Replacements in an antibody Fv against a Bacillaceae SMI1/KNR4 family protein

The target is an SMI1/KNR4 family protein from Bacillaceae: MIHNGQRDEYIAVIENYTLLSLEEILYTWQTLKELLDGGEFEDFSEIEPIGPVKKEFWWNPRWISIATNGGGDDICIDLDPDEGGKIGKIITFWHDWEQREVIADSLEEWITATISHTDH

The starting Fv, numbered sequentially along each chain: VH: EVKLVESGGGLVQPGGSLRLSCATSGFAFGYRYMAWVRQPPGKALEWLAFIRDAYKGGTTDYSASVKGRFTISRDNSQSILYLQMNTLRAEDSATYYCARVMLGNYPLNYWGQGTLVTVSA VL: QVLMTQTPLSLPVSLGDQASISCRSSQSVLDSFGKSRLEWYLQKPGQSPKLLIYKESYRFSGVPDRFSGSGSGTDFTLKISRVEAEDLGVYYCFQTLHLPHTFGGGTKLEIK

Backbone model:
């Protein structure tokens, strides 16, 4: 469970990404769910996965956005991986591009790698 | 039902200006890239411009033939796409289509019926 | 700009014939996933264009399977296995990898 009791100004920045509060996570999910339910993704072909991400979903309700760049591009926890994938792994989501890439095996791994990388 | 309806075409003199509108309904307009494409009578289609969605801040790209003279814009609250055409020339005479991008920046999966622009002295 | 060259300019056919339309790009339109950003549109007389194929070979929803697209990063073909009357009109290829996006000059499919 992502804890959301910290100061609003704390931003774990990964190359232009900002962590979402719990309220923002819910709002983002609800927005994507409304688009899905409204048929906005019906004409889409398969995504282009890099790693075990199910390719029949443009957006999957079991992808939980936890960070955003403010431009419709999110970092998600994947709770519905393709065969061989780790539940809870971290993937990219682009609202306007078909790439979905596994970038870490867990939230902890992603956060740790991001903090080390951005200090350089 | 997805619907795109162009309006604002007509007869205009060289050097003049005209603003085209594309009224849309039936889809989440603010989450779609939109494009303008034109077709001179009896000639090929020509892509003119697209405008990105609200997430990308409505940024734009243009063909060289209209860059600096035409401006694509959008009103997401009213679900209307615009094309402001300035410094019109005879070669700008065409049917102008608005088009919806499917998802991402391609393809153009819905087109309006077009509006005719005639630039003539 | 990427120049898109279509051949032939006019393709007379009899109903039931196989038809083949070519499109060549002056630059590769192959994207980073190994897919070509090449689309085909049909414009019937008096109508707006309609999408047939995108990503070189993906049929858009509702497009009959007698339409197929193939190609490389620069040479593309649209095939119609058995031409029907509703297939007549002008076909355009369109590349969407490089800005500005560019159409081919069109191929008119018409009855002999």

All structures and changes in binding described here are computed predictions, not measurements.

The first candidate is heavy-chain N105P, in CDR-H3, where the asparagine only grazes target Asp96. The replacement is predicted to be neutral. Proline grazes the same residue, suggesting that the amide contributes little here. The starting design remains the template.

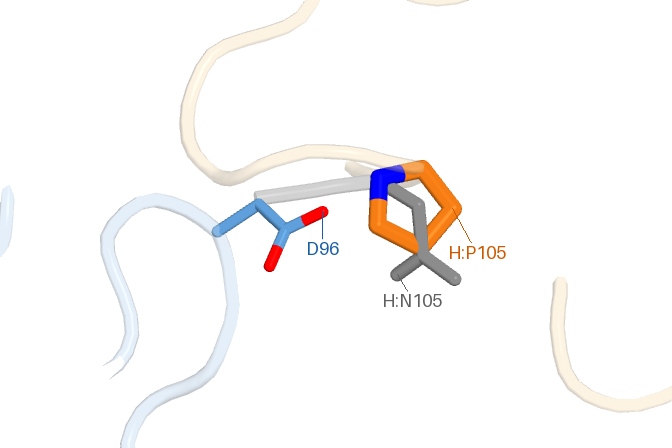
Heavy-chain N105P near target Asp96, with the old side chain gray, the new one orange and target residues blue. Dashes in these pictures mark polar contacts in a single prediction; the description keeps to bonds found in a majority of the models.

Heavy-chain L103W changes a CDR-H3 leucine that rests on target Phe41 and Trp58. It is predicted to be beneficial and becomes the template. Tryptophan keeps both contacts, adds target Phe44, His95 and Asp96, and hydrogen-bonds to the Glu40 backbone, while its main chain pairs with that of Ser45. The broad ring probably fills this aromatic patch better, outweighing polar contacts lost elsewhere in the loop.

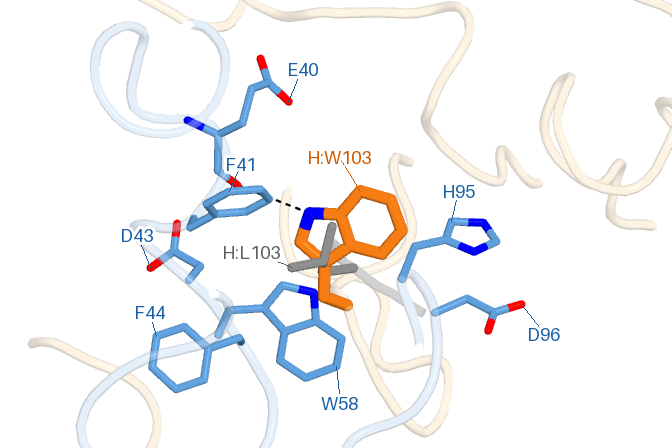
Heavy-chain L103W with target Glu40, Phe41, Phe44, Trp58 and His95.

Light-chain Y54F removes the hydroxyl from a framework tyrosine that lies against target Ser45 and hydrogen-bonds to the Glu46 backbone. The prediction is neutral, and the template stands. Phenylalanine keeps the packing without the bond, which therefore seems dispensable.

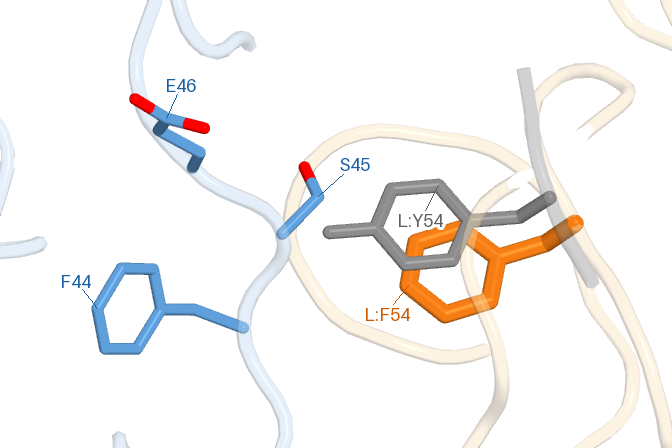
Light-chain Y54F with target Phe44, Ser45 and Glu46.

Heavy-chain M102Q+N105P alters two CDR-H3 residues: the methionine packs against target Asp43, Phe44 and Ser45, and the asparagine now hydrogen-bonds to Ser45. The pair is predicted to be strongly deleterious and is dropped. Glutamine trades the packing for a bond to the target Glu42 backbone, proline makes no stable contact, and heavy-chain Trp103 loses its backbone bonds. Losing methionine's nonpolar bulk is a plausible cause, but proline was tolerated only before Trp103 arrived and may share the blame.

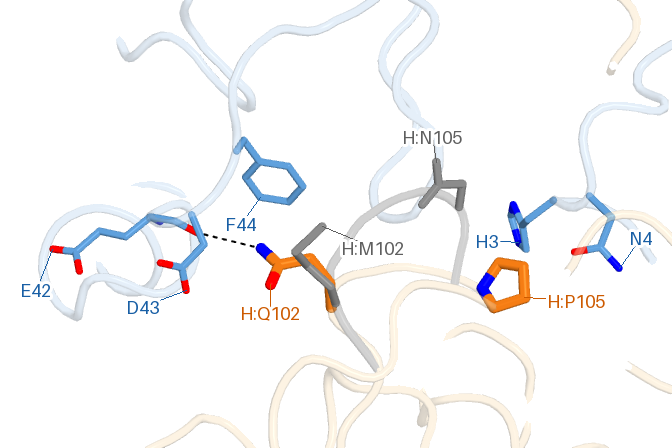
Heavy-chain M102Q+N105P with target Glu42, Asp43 and Phe44, the old binder overlaid on the new pose.

Next comes heavy-chain F27H + light-chain F33W. The first phenylalanine, in CDR-H1, brushes target Glu40; the second, in CDR-L1, lies on target Glu48, Trp97, Glu98 and Gln99. This candidate is predicted to be very harmful and is set aside. Histidine still only brushes Glu40, while tryptophan shifts to target Ile50 and keeps only Gln99 of the old partners. The larger ring may not fit, though neither replacement is tested alone.

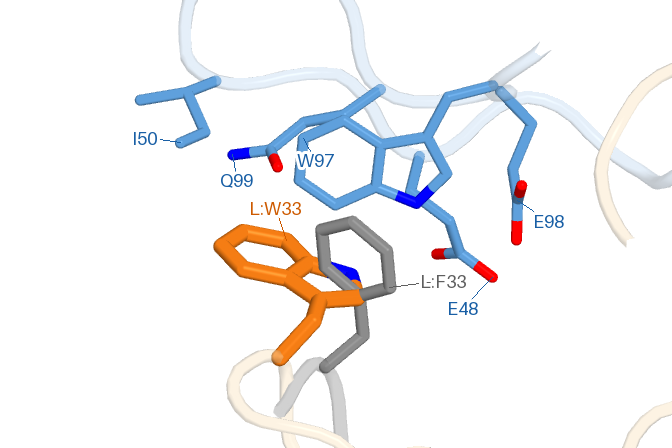
Light-chain F33W with target Glu48, Ile50, Trp97 and Gln99.

In heavy-chain Y55W+Y106F, the CDR-H2 tyrosine covers target Gly71, Gly72 and His95, whereas the CDR-H3 tyrosine has no lasting target contact. The combination is predicted to be helpful, and both replacements enter the template. Tryptophan covers the same three residues, and phenylalanine stays clear of the target. Glycines leave backbone exposed, which may suit a wider flat ring, but this candidate alone cannot assign the credit.

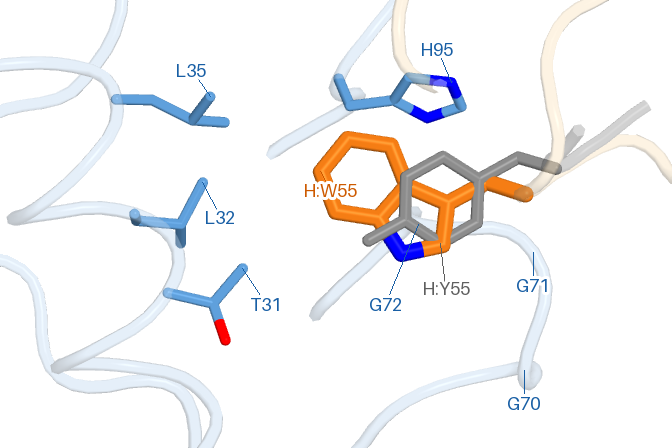
Heavy-chain Y55W with target Gly71, Gly72 and His95.

Heavy-chain Y110N + light-chain F33L replaces a CDR-H3 tyrosine that skims target Asp43 and the CDR-L1 phenylalanine, now on target Glu48, Trp97 and Gln99. Predicted to be beneficial, the pair joins the template. Asparagine has no steady contact, leucine retains all three partners, and light-chain Tyr58 gains a hydrogen bond to Glu48. The smaller leucine may let its neighbors settle around that glutamate.

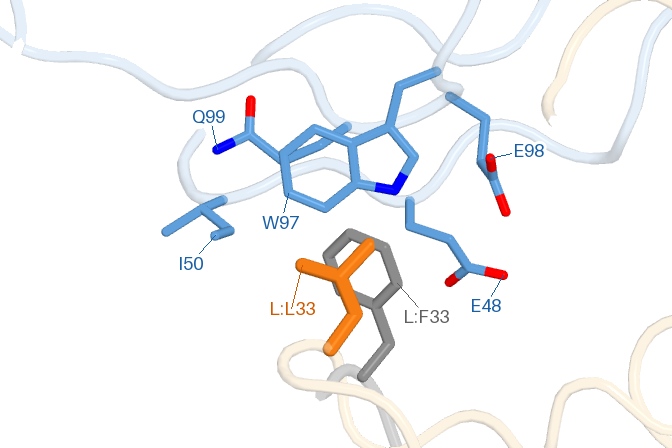
Light-chain F33L with target Glu48, Trp97 and Gln99.

Heavy-chain Y33E replaces a CDR-H1 tyrosine that both packs against and hydrogen-bonds to target Asp96. It is predicted to be harmful and is not kept. Glutamate loses both interactions and puts a negative charge beside the aspartate, as does heavy-chain Asp53 in this model. Repulsion probably compounds the loss of the ring.

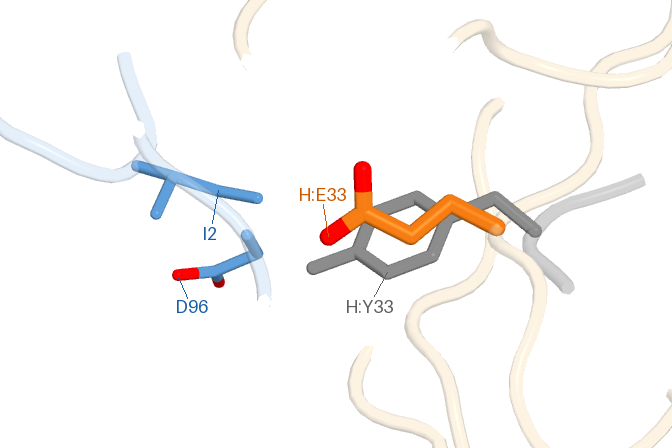
Heavy-chain Y33E with target Asp96.

Light-chain L33F restores phenylalanine where leucine contacts target Glu48, Trp97 and Gln99. The reversal is predicted to be deleterious, so leucine stays. The ring adds target Glu98, but the bond from light-chain Tyr58 to Glu48 disappears. This supports a contribution from leucine to the earlier gain, and shows that touching more residues need not help.

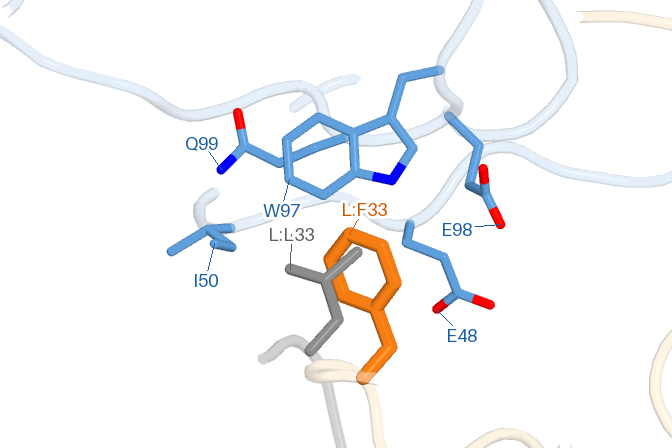
Light-chain L33F with target Glu48, Trp97, Glu98 and Gln99.

Heavy-chain Y31F+Y33A changes two CDR-H1 tyrosines, one on the target's helical Thr31 and Leu35, the other bonded to Asp96. The predicted effect is very harmful, and the template is unchanged. Phenylalanine keeps only Leu35, alanine no longer reaches the target, and CDR-H3 loses main-chain bonds to target Ser45 and Asp96. Removing Tyr33 likely matters, as it did before, but its share is not isolated.

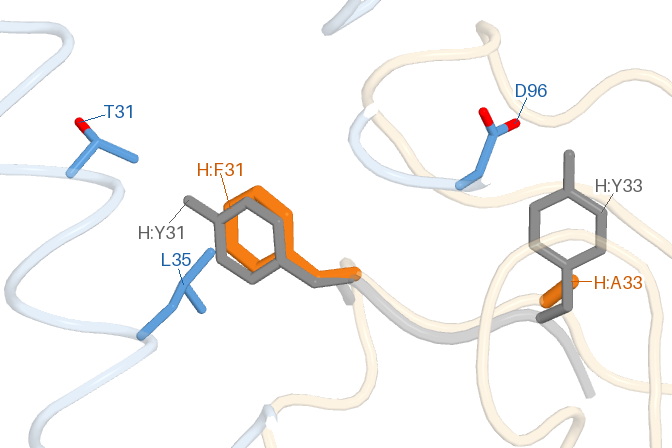
Heavy-chain Y31F+Y33A with target Thr31, Leu35 and Asp96.

Heavy-chain R32K replaces a CDR-H1 arginine that forms salt bridges with target Glu40 and Asp43 and hydrogen-bonds to the Glu40 backbone. It is predicted to be strongly deleterious and is discarded. Lysine holds Glu40 but not Asp43, and heavy-chain Met102 and Trp103 lose contacts along target Phe44 and Ser45. Charge alone seems insufficient; arginine's branched guanidinium can span both acids.

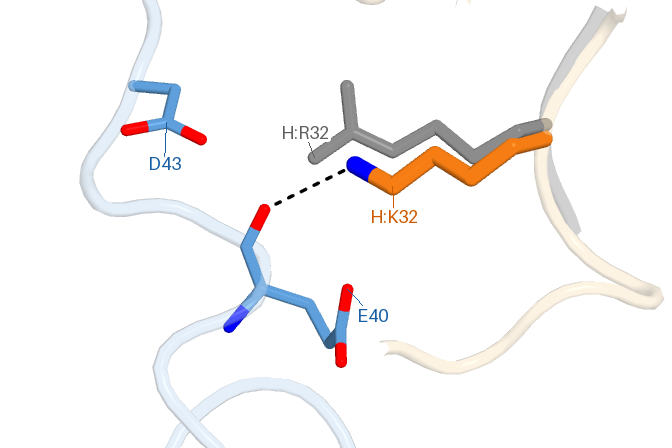
Heavy-chain R32K with target Glu40 and Asp43.

Heavy-chain W55Y+W103P removes two tryptophans, one over target Gly71, Gly72 and His95, the other against Glu40, Phe41, Phe44, Trp58 and His95. The candidate is predicted to be harmful and is not adopted. Tyrosine keeps the same partners, while proline retains only Phe44, Trp58 and the main-chain bond to Ser45. Poorer coverage of the aromatic patch may be part of the cost.

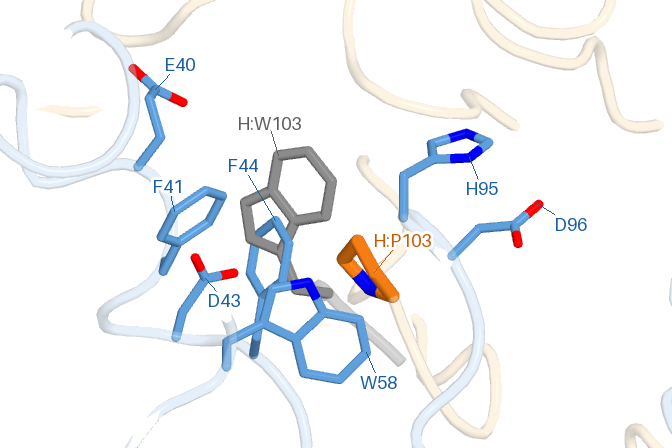
Heavy-chain W103P with target Glu40, Phe41, Phe44, Trp58 and His95.

Heavy-chain W55Y alone again replaces the ring over target Gly71, Gly72 and His95. The prediction is strongly deleterious, so tryptophan stays. Here tyrosine loses Gly72, heavy-chain Asp53 stops packing against His95, and heavy-chain Trp103 loses its bond to Glu40. This supports Trp55 as a source of the earlier gain, perhaps by steadying neighboring loops. The contacts do not explain why the single replacement fares worse than the preceding pair.

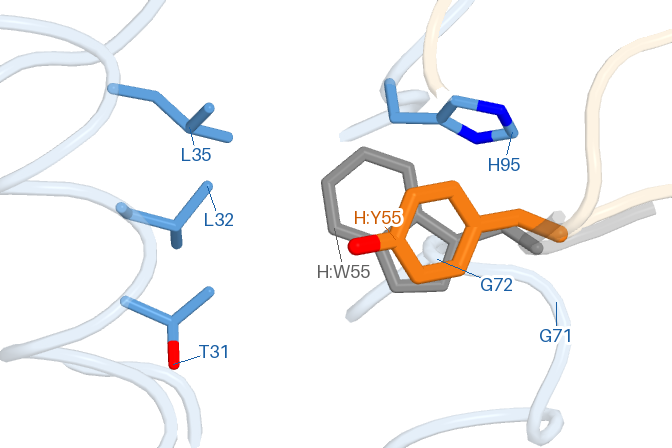
Heavy-chain W55Y with target Gly71, Gly72 and His95.

Heavy-chain N109W + light-chain F60L involves two residues near target Asp43: the CDR-H3 asparagine hydrogen-bonds to it, and the CDR-L2 phenylalanine just reaches it. The pair is predicted to be harmful and is left out. Tryptophan lies against the aspartate without the bond, and leucine makes no stable contact. The carboxylate may prefer a polar partner, although the two effects are not separated.

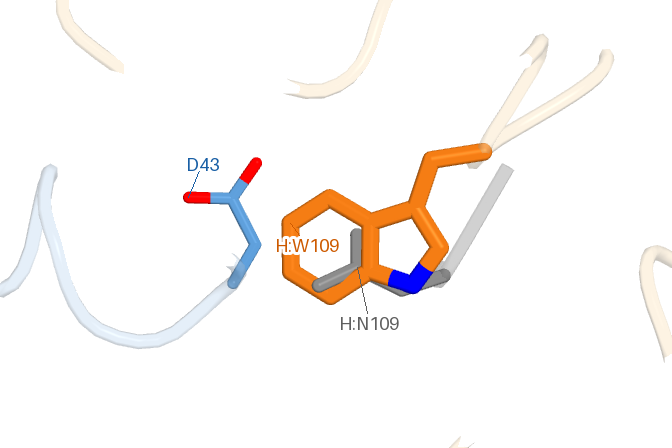
Heavy-chain N109W with target Asp43.

Heavy-chain W103P by itself takes away the ring that spans target Glu40, Phe41, Phe44, Trp58 and His95. It is predicted to be deleterious, and the template holds. Proline again gives up Glu40, Phe41 and His95, and a main-chain bond to target Asp96 moves from heavy-chain Asn105 to Gly104. Like leucine, proline appears too small for this patch.

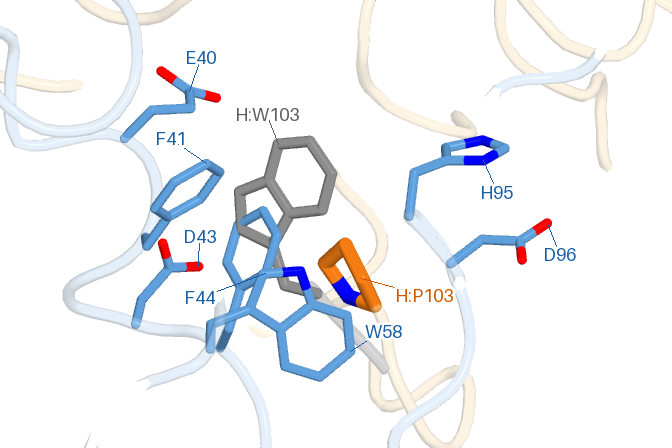
Heavy-chain W103P with target Glu40, Phe41, Phe44, Trp58 and His95.

Heavy-chain R32S shortens the residue bridging target Glu40 and Asp43. The replacement is predicted to be very harmful and is rejected. Serine holds neither acid, and heavy-chain Tyr33, Met102 and Trp103 each lose a contact. Heavy-chain Arg100 picks up Glu40, apparently without compensating. As with lysine, the spreading losses suggest that Arg32 helps position its neighbors.

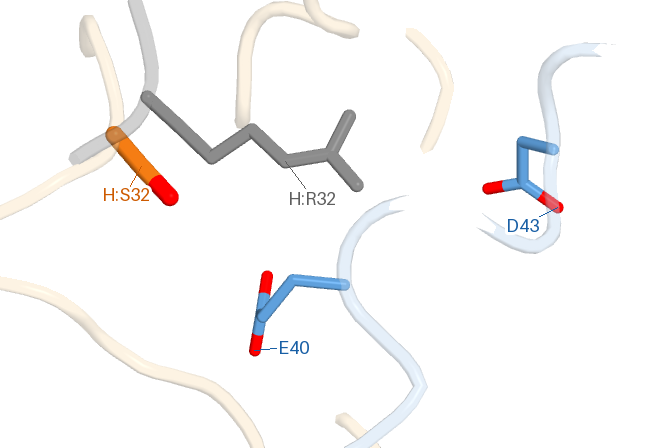
Heavy-chain R32S with target Glu40 and Asp43.

Heavy-chain R32T + light-chain L33Y replaces that same bridging arginine and the leucine on target Glu48, Trp97 and Gln99. The combination is predicted to be strongly deleterious and is not kept. The complex cannot be modelled with confidence, so its contacts are unknown. Losing arginine and restoring a ring at light-chain 33 were each unfavorable before, and both may contribute.

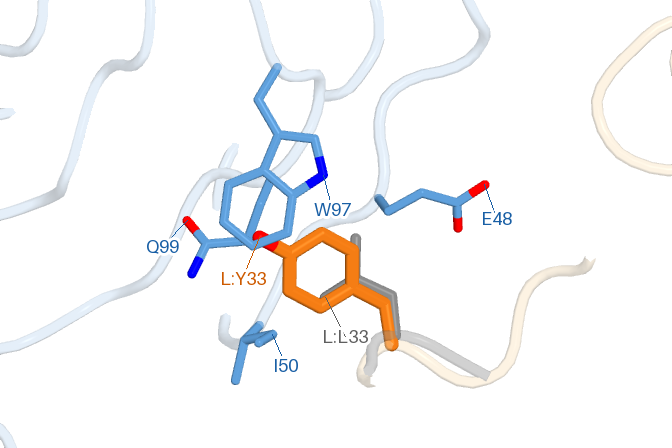
Light-chain L33Y with target Glu48, Trp97 and Gln99, the variant overlaid on the earlier design's pose.

The best design carries heavy-chain Y55W+L103W+Y106F+Y110N and light-chain F33L. Its interface is confidently modelled, and it is predicted to bind far better than the start.

Its sequence is: VH: EVKLVESGGGLVQPGGSLRLSCATSGFAFGYRYMAWVRQPPGKALEWLAFIRDAWKGGTTDYSASVKGRFTISRDNSQSILYLQMNTLRAEDSATYYCARVMWGNFPLNNWGQGTLVTVSA VL: QVLMTQTPLSLPVSLGDQASISCRSSQSVLDSLGKSRLEWYLQKPGQSPKLLIYKESYRFSGVPDRFSGSGSGTDFTLKISRVEAEDLGVYYCFQTLHLPHTFGGGTKLEIK

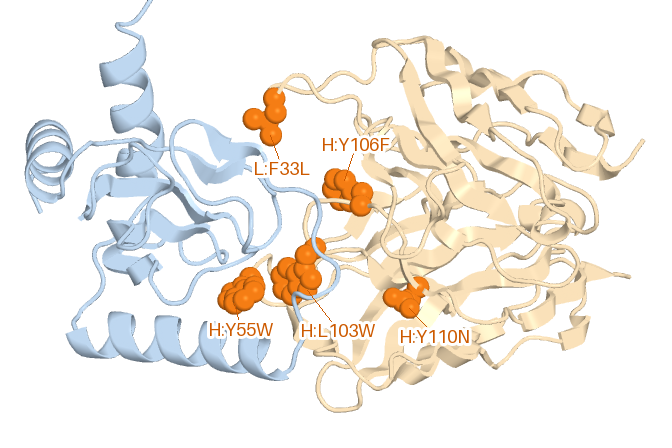
The final complex, with the target pale blue, the binder pale orange and side chains that differ from the start as orange spheres.

Against this target, the predictions favor broad rings on two surfaces: tryptophan at heavy-chain 103 for the Phe41, Phe44 and Trp58 patch, and at heavy-chain 55 for Gly71, Gly72 and His95. They favor arginine at heavy-chain 32 to span target Glu40 and Asp43, tyrosine at heavy-chain 33 for Asp96, and compact leucine at light-chain 33 beside Glu48 and Trp97. Heavy-chain Met102 and Asn109 seem worth keeping, though they were changed only in pairs, and the separate value of heavy-chain Phe106 and Asn110 is unknown. The predictions argue against shrinking either tryptophan, replacing Arg32 even with lysine, placing an acid beside target Asp96, or putting an aromatic ring at light-chain 33.